# Minibinder variants against a dienelactone hydrolase domain-containing protein

The target is a dienelactone hydrolase domain-containing protein from Dikarya.

Target sequence: MASSPPGACCVQTNFHEGTPLGTHKEIFGLDTYTVGESSKVIVILTDIYGHKYNNVLLVADAISKEGYKVLIPDILKGDPIVSFDELQAWLPKHTPEITAPIVNGFLKKVKEELKPTFLGSIGYCYGAKYVIQNLSSSGFLDAGAVAHPSFVSIEEVKEIKRPLIISAAETDSIFPPELRHQTEDELAKLNGVRYQVDLFSGVTHGFAVRGDINNPIVKYAKEKALLDQLTFFDSVQVLKSNL

Starting binder: NKSNEEIKREIAYLEELYEFLSKKSKETLKMIRAETDEEIKRELEERFDRLFHAMFNTLSEIARLERILRERQ

All structures and mutation effects here are computed predictions, not measurements.

## L to R at position 29

Problem: Does binding survive L to R at binder position 29 intact?

Solution: No, predicted binding weakens sharply, so the starting design remains the incumbent. On helix 1, leucine rests against target F84 and D85. Arginine still meets F84 and forms a salt bridge with D85, while binder R42 loses target P6. The charge pair seems a poor substitute for leucine's hydrophobic fit.

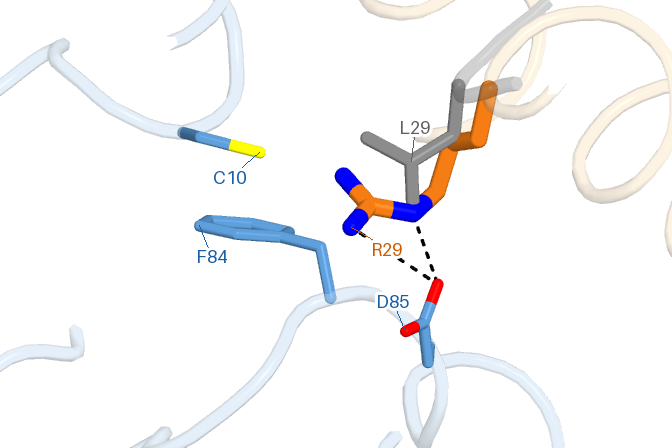
L to R at position 29 near target F84 and D85, with the old side chain gray, the new one orange and target residues blue. Each close-up shows one of several predicted models, with close polar atoms joined by dashes; only those that persist from model to model count as bonds in the text.

## E to T at position 45

Problem: Would E to T at position 45 hurt the binder's grip?

Solution: No, predicted binding holds about steady, and the incumbent stays. This helix 2 glutamate only grazes target G7 and A8, as threonine does V11 and Q12, so neither probably contributes much. Binder R42 again loses target P6.

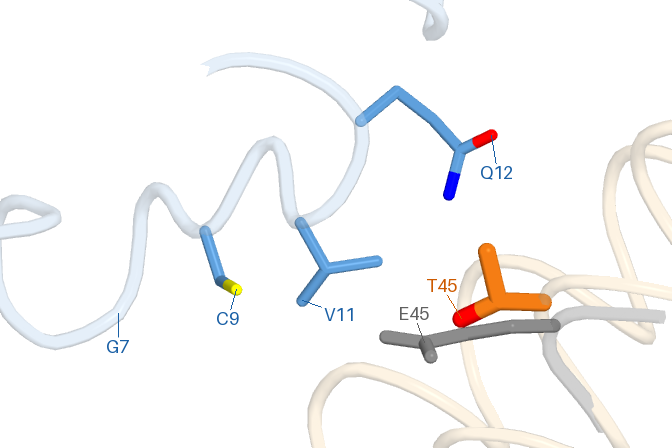
E to T at position 45, near target G7, V11 and Q12.

## S to N at position 22

Problem: Is S to N at position 22 something I'd regret ordering?

Solution: Probably; modelled binding gets worse, and serine stays. On helix 1, serine lies against target Q88. Asparagine adds a hydrogen bond there, but binder K26 loses its own bond to Q88, and binder M55 loses target L87. The larger side chain may crowd its neighbours.

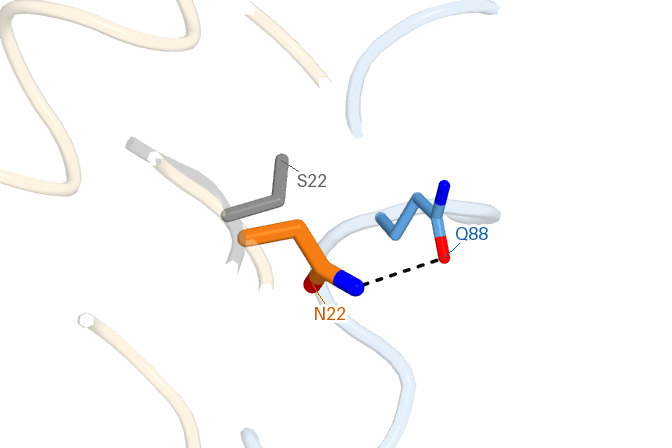
S to N at position 22, beside target Q88.

## M to I at position 55

Problem: Does binding withstand M to I at position 55?

Solution: No, it is predicted to weaken greatly, so methionine stays. From helix 2, it nestles against target L87, Q88 and L91. With isoleucine, the binder cannot be placed reliably. A flexible, unbranched chain may be needed here.

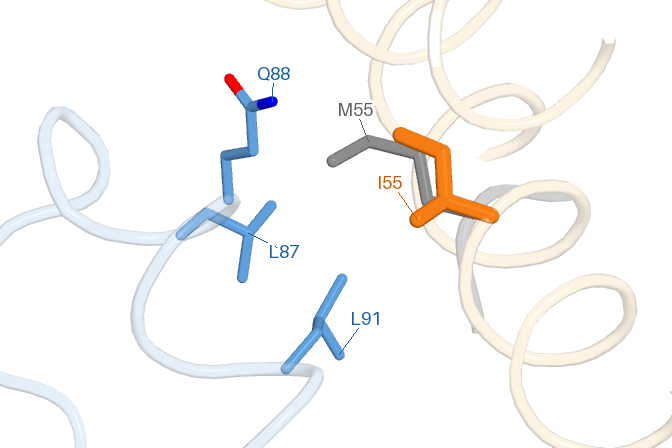
M to I at position 55, near target L87, Q88 and L91.

## H to S at position 53

Problem: Would H to S at position 53 loosen the binder's hold?

Solution: Yes, predicted binding falls steeply, and the mutation is dropped. The helix 2 histidine leans on target F151, whereas the serine variant has no dependable bound arrangement. Serine is probably too short to replace the contact between rings.

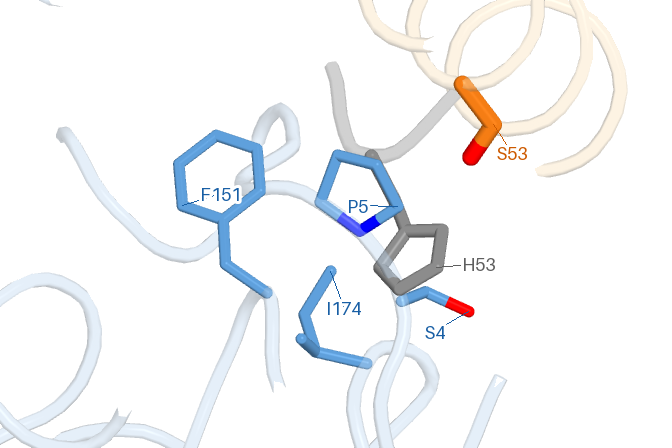
H to S at position 53, near target F151 and I174.

## F to I at position 48

Problem: Would I regret ordering F to I at position 48?

Solution: Probably; computed binding is far worse, so the incumbent stands. This helix 2 phenylalanine sits among hydrophobic target residues V11, F84 and L87. Isoleucine leaves the binder's placement uncertain, suggesting that the patch needs the ring's size and shape as well as its hydrophobicity.

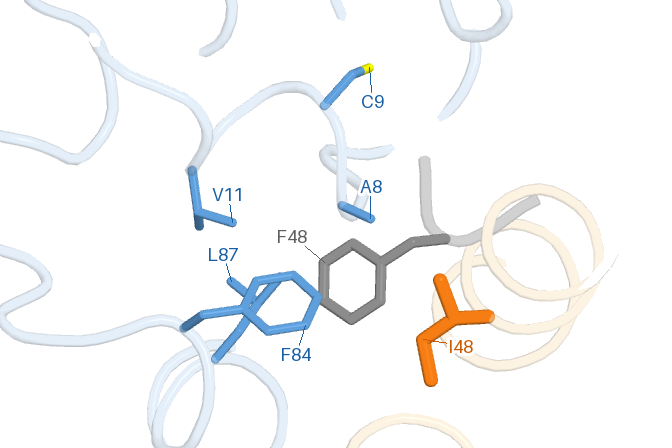
F to I at position 48, near target V11, F84 and L87.

## R to L at position 42

Problem: Does binding survive R to L at position 42 intact?

Solution: Yes, and it is predicted to improve, making this variant the incumbent. Arginine on helix 2 touches target P6, while leucine makes no consistent target contact. The contacts do not explain the gain.

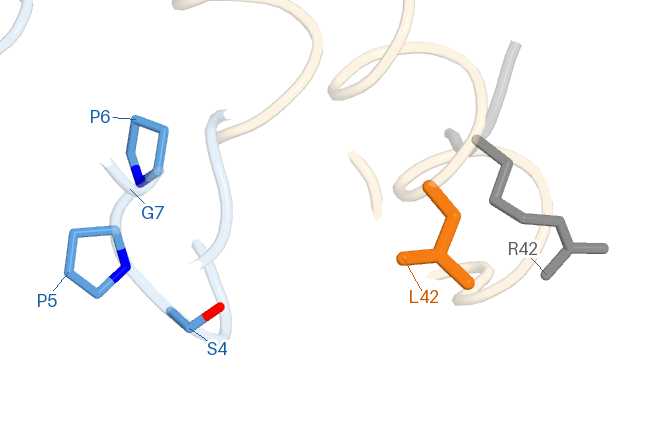
R to L at position 42, near target P5, P6 and G7.

## H to W at position 53

Problem: Would H to W at position 53 hurt the binder's grip?

Solution: Yes, it weakens predicted binding, so histidine stays. Tryptophan keeps histidine's contact with target F151 and also reaches S150 and I174, yet broader contact does not help. Since serine also loses, the site seems to suit a modest, polar ring.

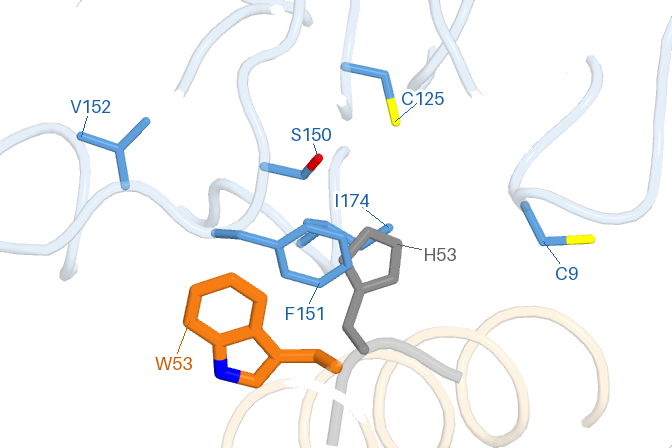
H to W at position 53, near target S150, F151 and I174.

## S to G at position 22

Problem: Is S to G at position 22 a mutation I'd regret?

Solution: No, modelled binding improves, and G22 joins L42 in the incumbent. Serine presses against target Q88, which glycine only brushes. Binder Y18 gains target P92, while binder F56 and S60 lose target L91 and P96, respectively. Alongside the asparagine result, this suggests that less bulk lets Q88 settle better.

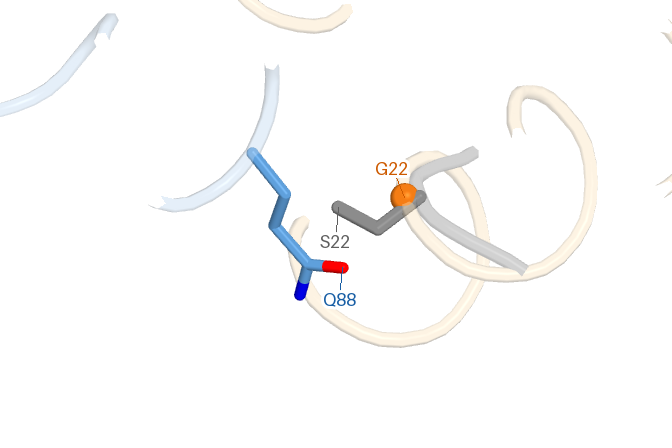
S to G at position 22, beside target Q88.

## K to E at position 23

Problem: Does binding come through K to E at position 23 intact?

Solution: Yes, essentially intact in the prediction, and the incumbent keeps lysine. Either helix 1 side chain merely skims target Q88, which probably explains why reversing the charge matters so little.

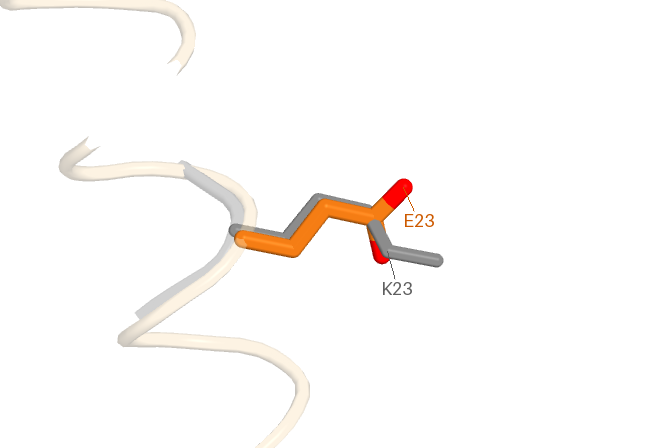
K to E at position 23, with no target residue close enough to draw.

## L to V at position 59

Problem: Would L to V at position 59 weaken the binder's hold?

Solution: No, it is expected to improve it, and V59 enters the incumbent. Both helix 2 residues contact target L91, P92 and T95. With valine, binder F56 and S60 regain target L91 and P96, and binder D49 settles against target S173. Branching closer to the backbone may seat the helix better.

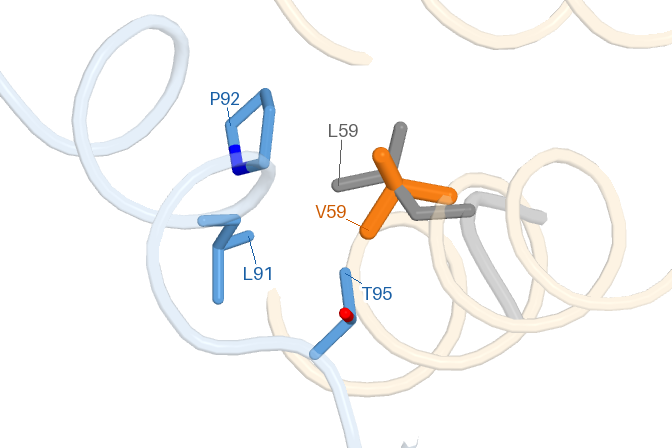
L to V at position 59, near target L91, P92 and T95.

## S to L at position 60

Problem: Would ordering S to L at position 60 bring regret?

Solution: Probably; predicted binding declines, and serine stays. Both helix 2 residues meet target P96, but with leucine, binder D49, A63 and R67 lose their packing against target S173, T95 and E97, respectively. The added bulk may prop the helix away.

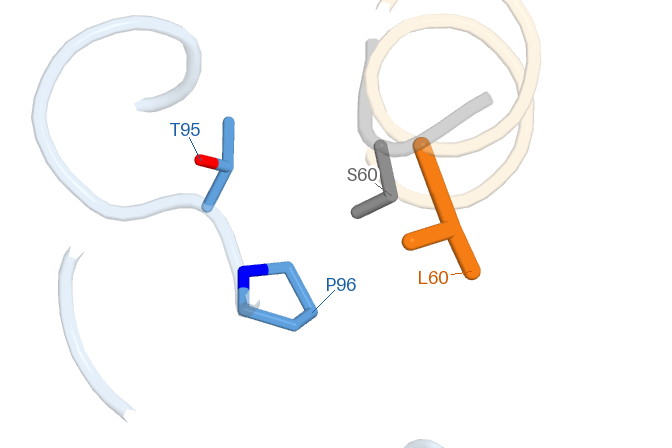
S to L at position 60, near target T95 and P96.

## R to Y at position 33

Problem: Does binding survive R to Y at position 33?

Solution: Yes, computed binding is about the same, and the incumbent stands. The helix 1 arginine forms a salt bridge with target D85, which tyrosine scarcely reaches. Binder D49 also loses target S173. Neither interaction appears essential.

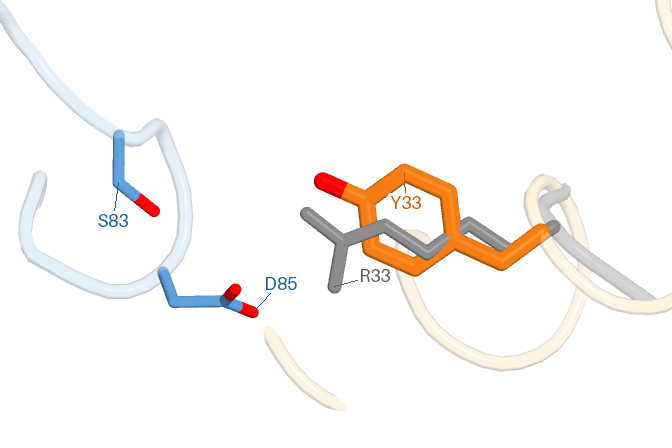
R to Y at position 33, near target S83 and D85.

## E to F at position 45

Problem: Would E to F at position 45 hurt the binder's grip?

Solution: No, binding is expected to hold steady, and glutamate stays. Glutamate grazes target G7, A8 and C9, whereas phenylalanine lies against A8, C9, V11 and Q12. With threonine also neutral, this position seems to gain little from that target loop.

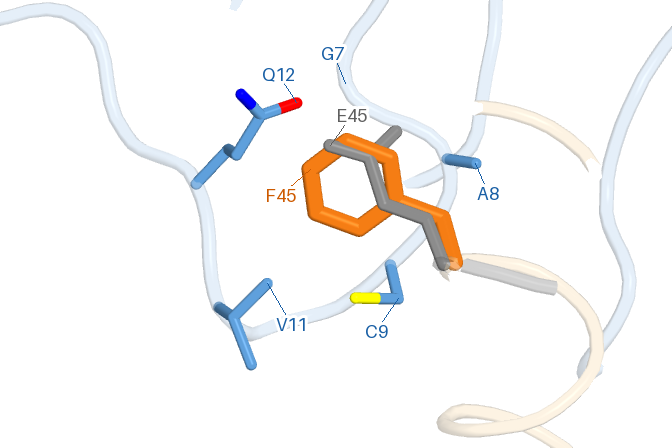
E to F at position 45, near target A8, C9, V11 and Q12.

## V to I at position 59

Problem: Is V to I at position 59 something I'd regret ordering?

Solution: Not really; predicted binding is about unchanged, and valine stays. Isoleucine keeps valine's contacts with target L91, P92 and T95. Unlike leucine, both branch at the beta carbon, so shape may matter more than size here.

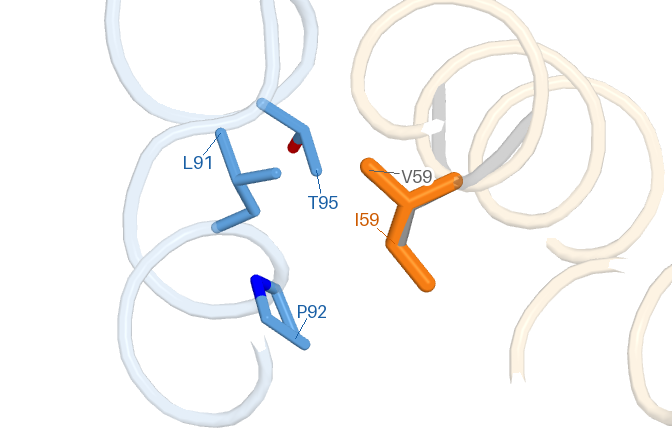
V to I at position 59, near target L91, P92 and T95.

## D to K at position 49

Problem: Does binding survive D to K at position 49 intact?

Solution: Yes, modelled binding is much the same, and the incumbent keeps aspartate. On helix 2, aspartate contacts target C9, S173 and I174, whereas lysine meets I174 and H205. Binder E46 gains a hydrogen bond to target S173, which may compensate.

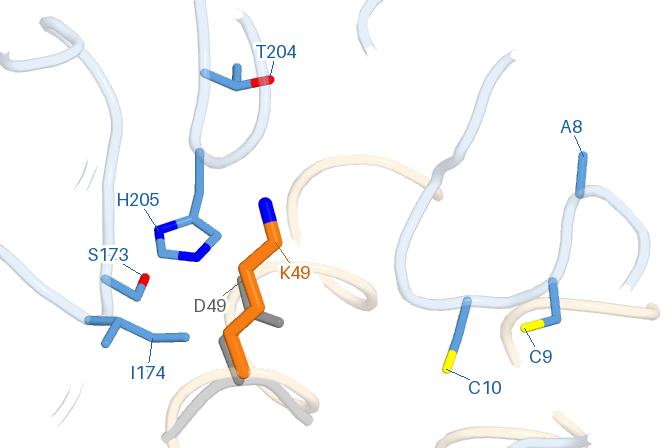
D to K at position 49, near target C9, S173, I174 and H205.

## The final design

The best design combines R to L at position 42, S to G at position 22 and L to V at position 59. Its interface is confidently modelled, and its predicted binding is far better than the starting design's.

Final binder: NKSNEEIKREIAYLEELYEFLGKKSKETLKMIRAETDEEIKLELEERFDRLFHAMFNTVSEIARLERILRERQ

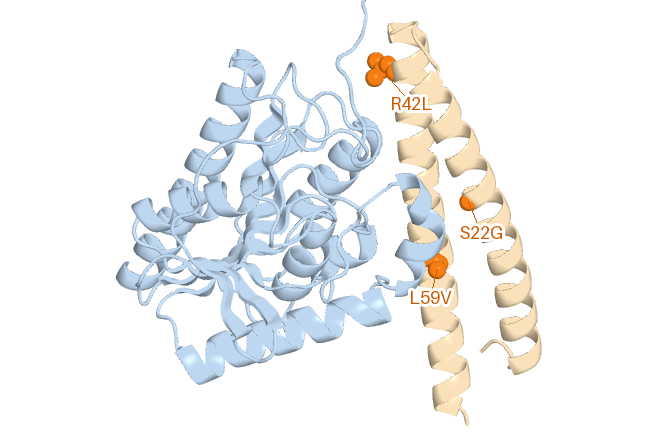
The final complex, with the target pale blue, the binder pale orange and side chains that differ from the start as orange spheres.

## What this target wants

The predictions favor a hydrophobic centre: leucine at binder position 29, an aromatic ring at 48 and flexible methionine at 55, together covering target V11, F84, L87 and L91. Against target F151, they prefer histidine at 53 to serine or tryptophan. Binder F52 and F56 extend this surface, and binder Y18, E19 and K26 form hydrogen bonds to target Q88, though no variant tests these positions.

Around that centre, the predictions favor glycine at binder position 22, valine or isoleucine at 59 and, for unclear reasons, leucine at 42. Positions 23, 33, 45 and 49 tolerate the mutations tried without benefiting. Predicted binding is best served by avoiding extra bulk at 22 and 60, arginine at 29 and isoleucine at 48 or 55.